The starting design is a minibinder of 92 residues, modelled against a GH25 family lysozyme from Ruminococcus sp. 210702-SL.1.03. It pairs a short strand with a strand of the target, while helices 3 and 4 and the N-terminal loop cover the surrounding surface. All structures and binding effects described here are computed predictions, not laboratory measurements.

Target sequence: MQIGYGRYAGQIDKTFARNYSECKKHGIPCGGYWFSYATTADEARAEAKCCIAAIKGKQFEYPIYFDVEGKSLVGKTGVSAMCKAFCEELEKAGYFAGIYMSR

Starting binder sequence: QEFKILNPKEQKELMRVALERLLKNYGSKLSEKQKKAAEELLKEVKKVKADEESVNYFQFKMFAKAHKAGISINLLMKALPKNQRFVMFKIQ

Folding the sequences together gives this model.
Amino acid sequence: MQIGYGRYAGQIDKTFARNYSECKKHGIPCGGYWFSYATTADEARAEAKCCIAAIKGKQFEYPIYFDVEGKSLVGKTGVSAMCKAFCEELEKAGYFAGIYMSR
Amino acid sequence: QEFKILNPKEQKELMRVALERLLKNYGSKLSEKQKKAAEELLKEVKKVKADEESVNYFQFKMFAKAHKAGISINLLMKALPKNQRFVMFKIQ
């Protein structure tokens, strides 16, 4: 399920709270993703902090995926640095991160 | 620390390594049911085709089966190298 997007407070997907509640109500394994608008590692770290705030107190059976679609202008090294920053921040907060990407 | 974004072949190998390390390094924390589930997943991952769709499907299966068997996502994620994380590929 989509959790939210970007690096500013309150950019949470409108359906997230209900979708999470329905997953737990029905015993369905739950996962989420954060849609990235970052172009730098510092921006990705800010996105991770927004994501952590959105999922506080929730439990997931899949990783929280960092969605890095549409990053053609950032380059592979830049995308790698963004992924590192996001994953490190989530792990420091006690969550588990994965990567979601397109070709 | 260098972070690597994996291709499908490397993602398959990471899943295999994670399952192997889960059994080797954290096996004492697993019940017989949990060990059996992890062993079955390890056997299955070796047969997974190294393409985007196959590795995506196995990743979903791996986490779902682990959860059903009661294996903590924390233990599975602890089995990963610090510079690698699981990848899901967008399919068009």
């Amino acid at each position: 399920m989509q959790i939210g997007y970007g690096r500013y407070a309150g950019q949470i997907d409108k359906t997230f709270a209900r979708n999470y509640s329905e997953c737990k109500k029905h015993g369905i394994p739950c996962g989420g993703y954060w849609f990235s608008y970052a172009t730098t590692a510092d921006e990705a770290r800010a996105e991770a902090k927004c994501c952590i705030a959105a999922i506080k107190g929730k439990q997931f059976e899949y990783p929280i995926y960092f969605d890095v679609e549409g990053k053609s202008l950032v380059g592979k090294t830049g995308v790698s640095a963004m992924c590192k920053a996001f994953c490190e921040e989530l792990e420091k907060a006690g969550y588990f991160a994965g990567i979601y990407m397109s070709r | 620390q260098e972070f690597k974004i994996l291709n499908p072949k490397e993602q398959k190998e990471l899943m295999r390594v994670a399952l192997e390390r889960l059994l080797k390094n954290y096996g004492s924390k697993l019940s017989e049911k949990q060990k059996k589930a992890a062993e079955e997943l390890l056997k299955e991952v070796k047969k997974v085709k190294a393409d985007e769709e196959s590795v995506n499907y196995f990743q979903f299966k791996m986490f779902a089966k682990a959860h059903k068997a009661g294996i903590s996502i924390n233990l599975l994620m602890k089995a990963l190298p610090k510079n690698q994380r699981f990848v899901m590929f967008k399919i068009q």

Binder residues F86, M88 and K90 form backbone hydrogen bonds with target I99 and M101. The binder's F3 and I5 lie against the target helix bearing S80 and C83, and its helices gather around target Y62, P63 and F96.

The first round, Q59S, shortens a glutamine in binder helix 3 that hydrogen-bonds to target Y65. The variant ranks level with the start. Serine hardly reaches Y65, which suggests that the bond is dispensable.

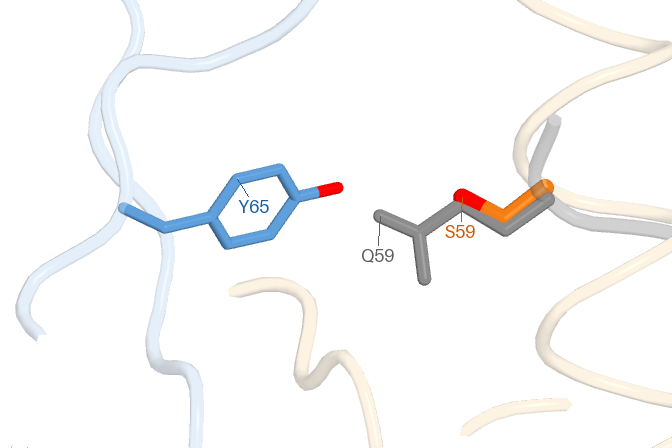
Binder Q59S beside target Y65, with the old side chain in gray, the new one in orange and the target in blue. In every panel, a dashed line is a polar contact in that particular model; a bond that most other predictions lack is treated as absent in the text.

Round 2 combines F60V and H67R in helix 3, where the original residues touch target Y62 and E61, respectively. Predicted stability is essentially unchanged. Valine only grazes Y62, while arginine keeps E61 and adds target P29, without forming a salt bridge.

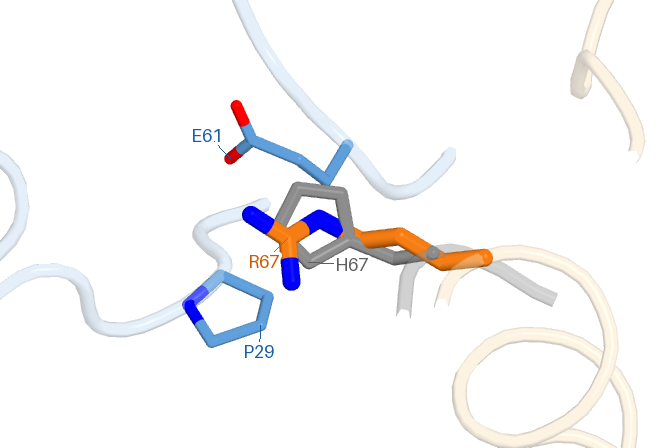
Binder H67R with target P29 and E61.

Round 3 makes F60V alone, again removing the ring that rests on target Y62. The rank holds steady. In this model valine contacts Y62 and hydrogen-bonds to it through the backbone, so an aromatic side chain appears unnecessary here.

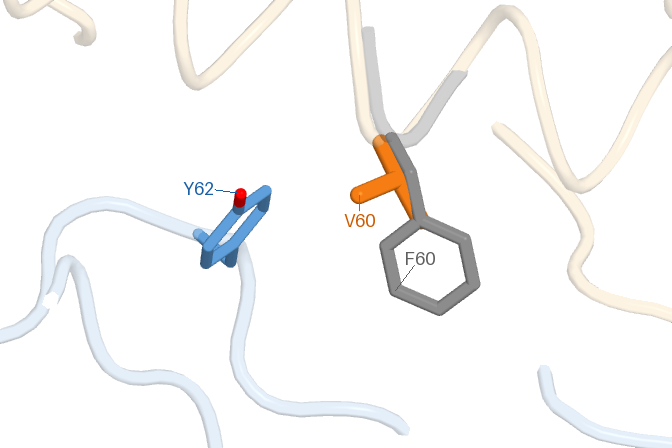
Binder F60V with target Y62.

In round 4, F86L alters a binder loop residue whose backbone pairs with target I99. The design ranks about the same. Leucine touches target F96 and preserves the pairing, as is reasonable for a bond made by main-chain atoms.

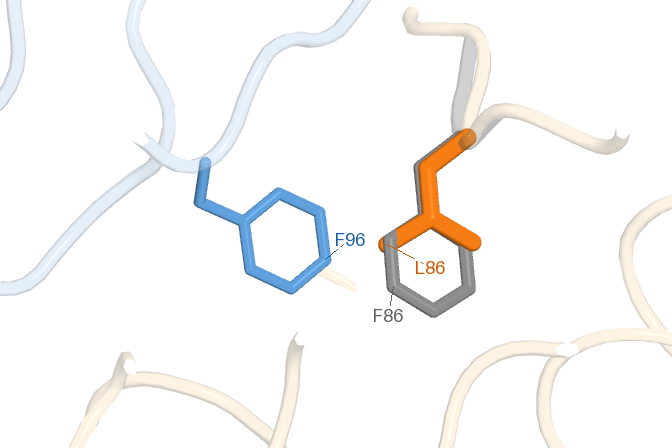
Binder F86L with target F96.

Just beyond the binder strand, K90 forms a salt bridge with target E69, touches Y100 and S102, and pairs with the M101 backbone. Round 5 makes the substitution K90R. No appreciable change in stability is predicted. Arginine keeps all these contacts, consistent with either positive side chain suiting the glutamate.

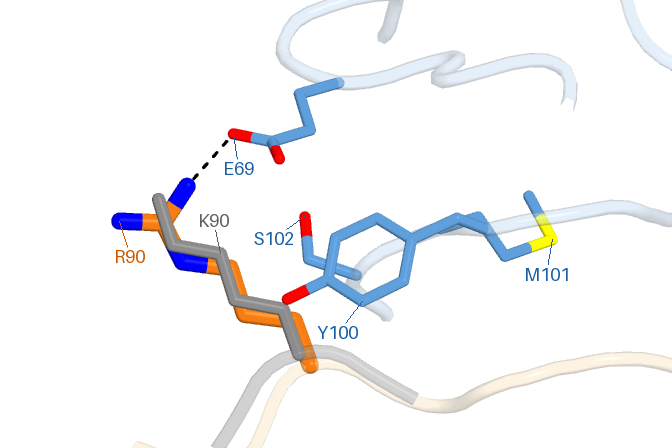
Binder K90R among target E69, Y100, M101 and S102.

Round 6 tries F60L at the helix 3 contact with target Y62. It ranks alongside the starting design. Leucine still lies against the tyrosine, apparently an adequate nonpolar replacement.

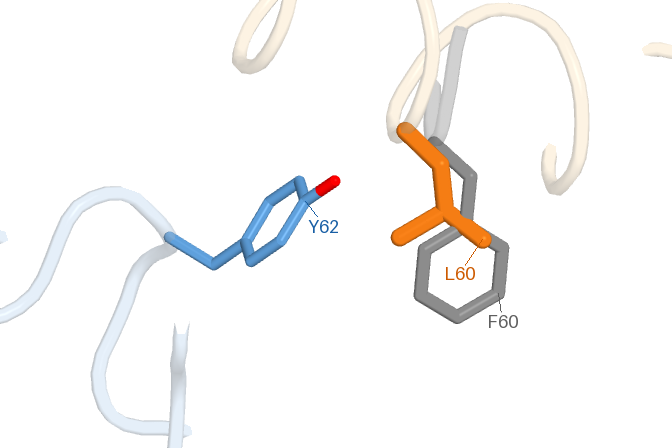
Binder F60L with target Y62.

Round 7, A64V, enlarges a helix 3 residue that only brushes target Y62. The variant ranks lower. Valine now makes full contact with Y62, but its branched side chain may crowd the site, and it generally suits a helix less well than alanine does.

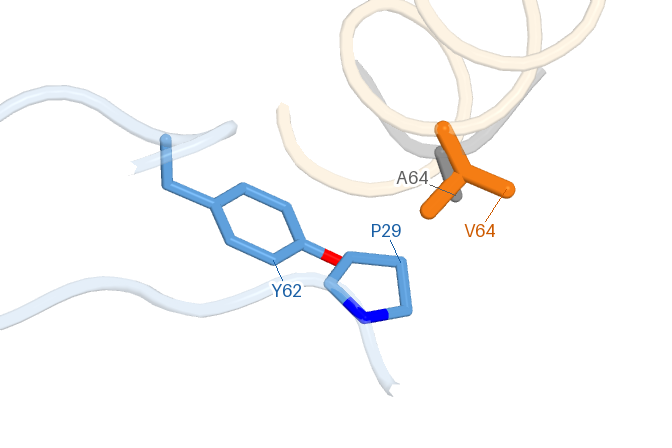
Binder A64V near target P29 and Y62.

In round 8, F63M replaces a helix 3 ring lying on target Y62 and P63. The ranking scarcely moves. Methionine retains both partners and reaches target F96, suggesting that a flexible hydrophobic chain can cover this patch too.

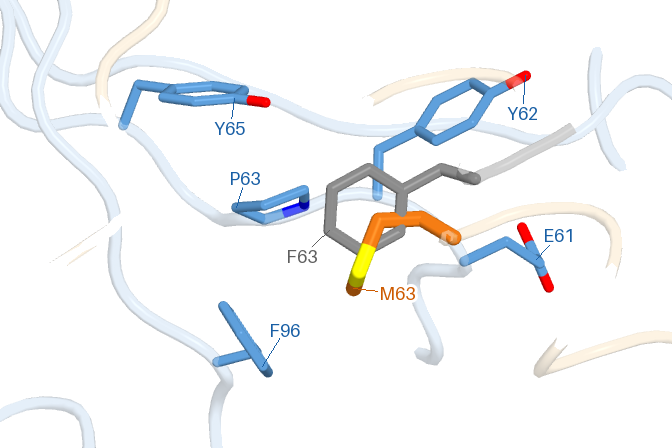
Binder F63M among target E61, Y62, P63, Y65 and F96.

Round 9, E52R, reverses the charge of a helix 3 residue that touches target R103. The substitution is predicted to destabilize the complex greatly. The new arginine remains against R103, making repulsion between like charges the likely cause.

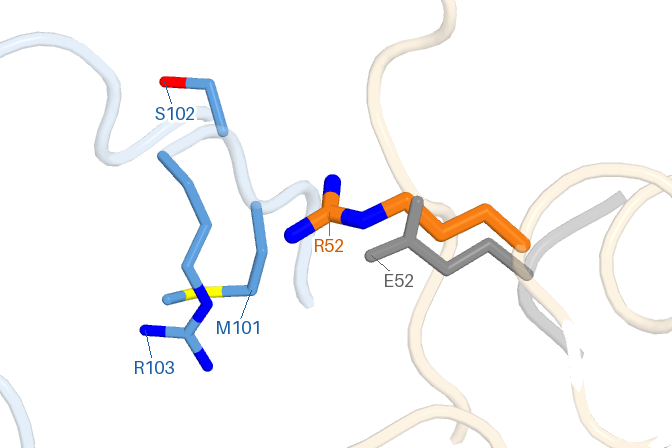
Binder E52R near target M101, S102 and R103.

Round 10, still on the starting design, makes V87F in the binder strand, where valine contacts target I99 and M101. The result is a near tie. Phenylalanine meets the same residues, and its extra bulk seems to add nothing.

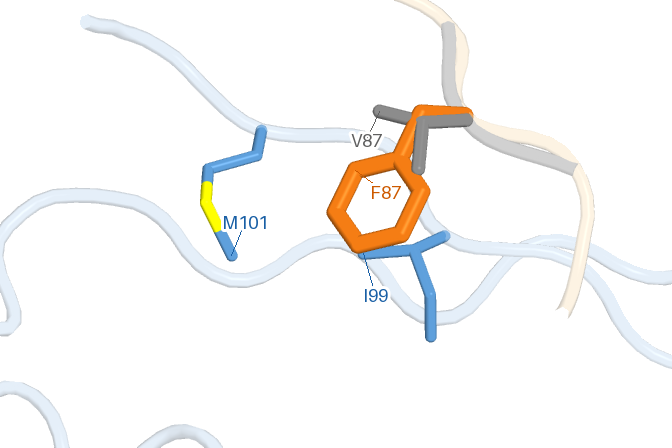
Binder V87F with target I99 and M101.

Round 11 pairs F60E, at the contact with target Y62, with M88Y, where the strand's methionine lies on target Y65 and Y100. Together they are predicted to stabilize the complex, and both are carried forward in the best design so far. Glutamate largely gives up Y62, while tyrosine keeps the methionine's partners and backbone bonds. A ring may fit well against the two target tyrosines, and glutamate may suit a fairly exposed site, but this round cannot separate their contributions.

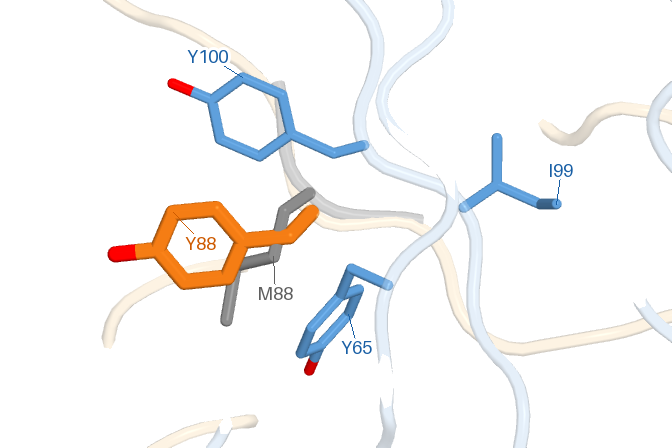
Binder M88Y with target Y65, I99 and Y100.

Round 12 introduces F3L and F86M. Binder F3 touches target C83, K84, C87 and I99 and bonds to S80 through its backbone, while F86 pairs with I99. The variant ranks level with the best design so far and is not kept. Leucine loses C87 and I99, whereas methionine gains target F96, so a loss and a gain may offset each other.

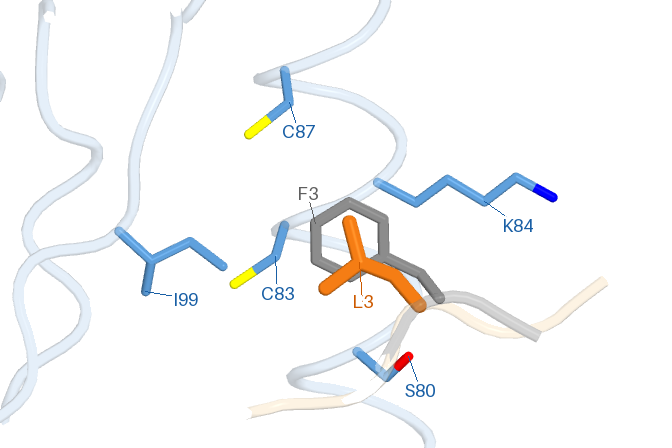
Binder F3L with target S80, C83, K84, C87 and I99.

In round 13, E52D shortens the binder acid now salt-bridged to target R103, and Y88N removes the ring lying on target Y65 and Y100. This design ranks far lower. Aspartate preserves the bridge, and asparagine keeps Y100 and the backbone bonds but loses Y65. Reduced nonpolar coverage at position 88 is a plausible cause, although the shorter acid may contribute.

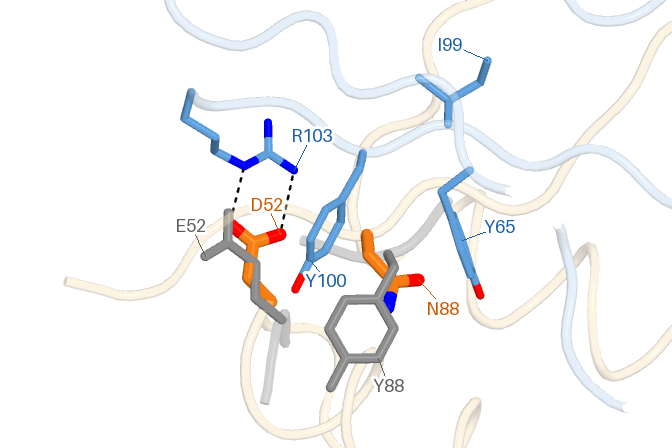
Binder Y88N and E52D with target Y65, I99, Y100 and R103.

Round 14 makes R85Y in the loop before the binder strand, where arginine forms a salt bridge with target E91. The variant ranks higher and becomes the best design so far. Tyrosine hydrogen-bonds to E91 and also rests against target C87 and A97. The gain probably comes from covering nonpolar surface while still offering the glutamate a polar partner.

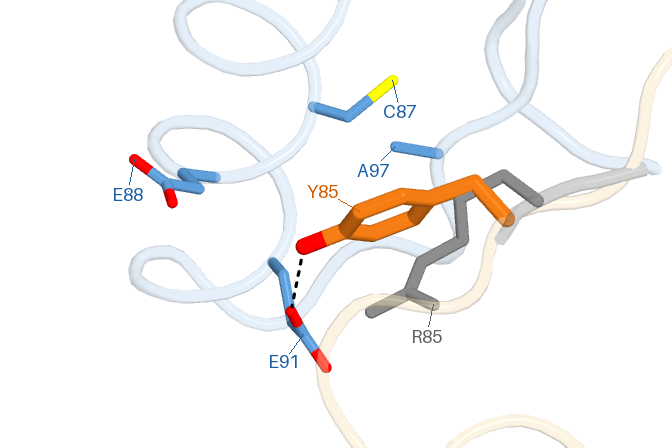
Binder R85Y among target C87, E88, E91 and A97.

Round 15 combines F3Q and F63S. At this stage binder F3 touches target S80, C83, K84 and I99, and binder F63 covers Y62, P63 and F96. A large destabilization is predicted. Glutamine holds only K84 and a backbone bond to S80, and serine only Y62. These polar residues probably leave hydrophobic surface uncovered, though the share of each is unknown.

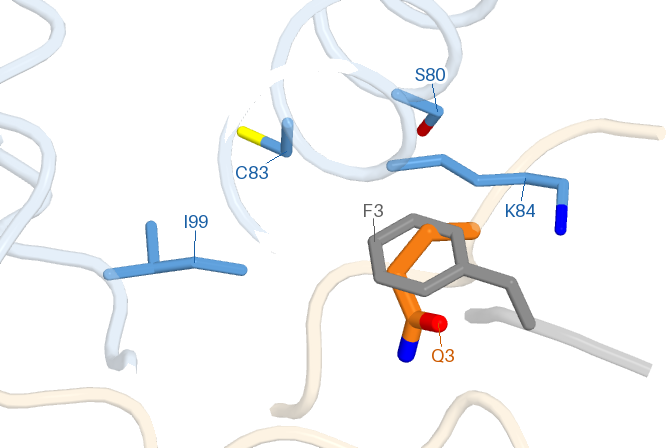
Binder F3Q with target S80, C83, K84 and I99.

In round 16, F3L changes the same loop residue, and Y88M restores methionine where tyrosine meets target Y65 and Y100. The pair ranks lower. Methionine retains the tyrosine's contacts, while leucine loses target I99. That loss may matter, but F3L was tolerated alongside F86M, so any cost seems to depend on context.

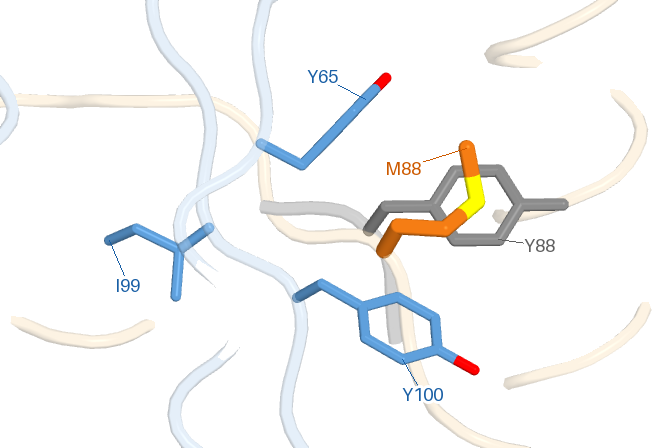
Binder Y88M with target Y65, I99 and Y100.

Round 17 makes V87Y and F89A in the binder strand, at residues touching target I99 and R103, respectively. The design ranks far lower, and the prediction cannot place it reliably on the target. There are therefore no dependable contacts to explain the result or assign it to either substitution.

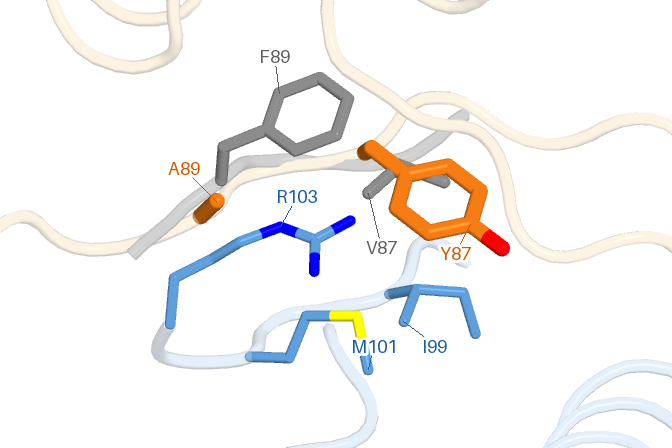
Binder V87Y and F89A with target I99, M101 and R103.

Round 18 applies Y88M alone, replacing the ring against target Y65 and Y100. Predicted stability stays about the same, and tyrosine is retained. Methionine makes the same contacts and backbone bonds. This points to F3L, alone or in combination, as the source of the drop in round 16, and cautions against crediting round 11 to tyrosine alone.

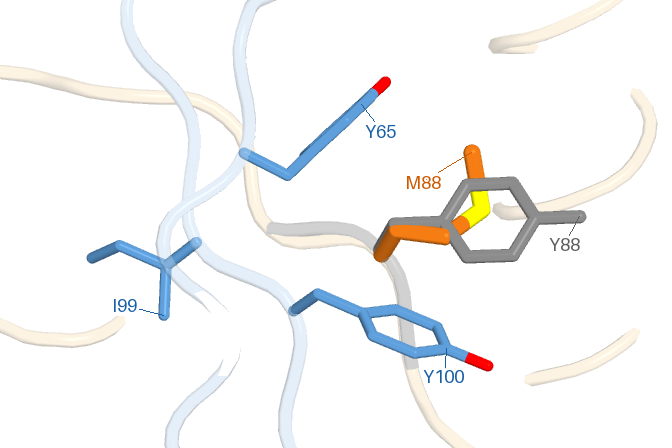
Binder Y88M beside target Y65, I99 and Y100.

The best design overall comes from round 14. It carries F60E, R85Y and M88Y, ranks far higher than the start, and has a confidently predicted interface.

Final binder sequence: QEFKILNPKEQKELMRVALERLLKNYGSKLSEKQKKAAEELLKEVKKVKADEESVNYFQEKMFAKAHKAGISINLLMKALPKNQYFVYFKIQ

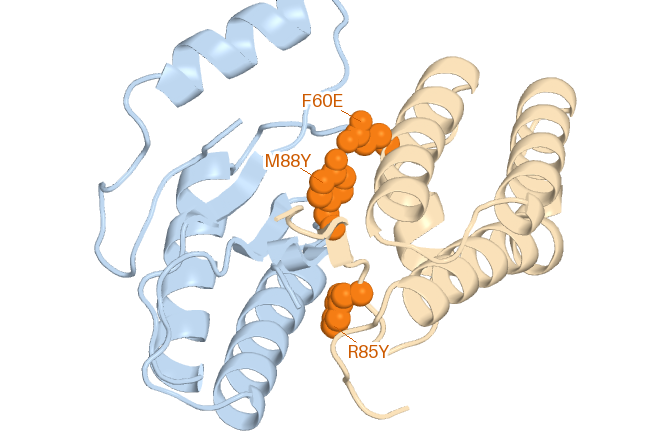
The final complex, with the target in pale blue, the binder in pale orange and the side chains that differ from the start as orange spheres.

Against this target, the predictions favor a binder strand paired with the backbone of target I99 and M101 and flanked by substantial nonpolar side chains. The clearest single gain is tyrosine at binder position 85, which covers target C87 and A97 while bonding to E91. Binder position 88 accepts tyrosine or methionine against target Y65 and Y100, and position 90 accepts lysine or arginine near target E69. Away from the strand, the favored binder residues are phenylalanine at 3, reaching target I99, and phenylalanine or methionine at 63, over target Y62, P63 and F96. Binder positions 59, 60 and 86 appear more permissive.

The predictions disfavor arginine at binder position 52, beside target R103, and valine in place of alanine at 64. On the evidence of paired substitutions only, they also argue against smaller polar residues at binder positions 3, 63 and 88, and against combining V87Y with F89A.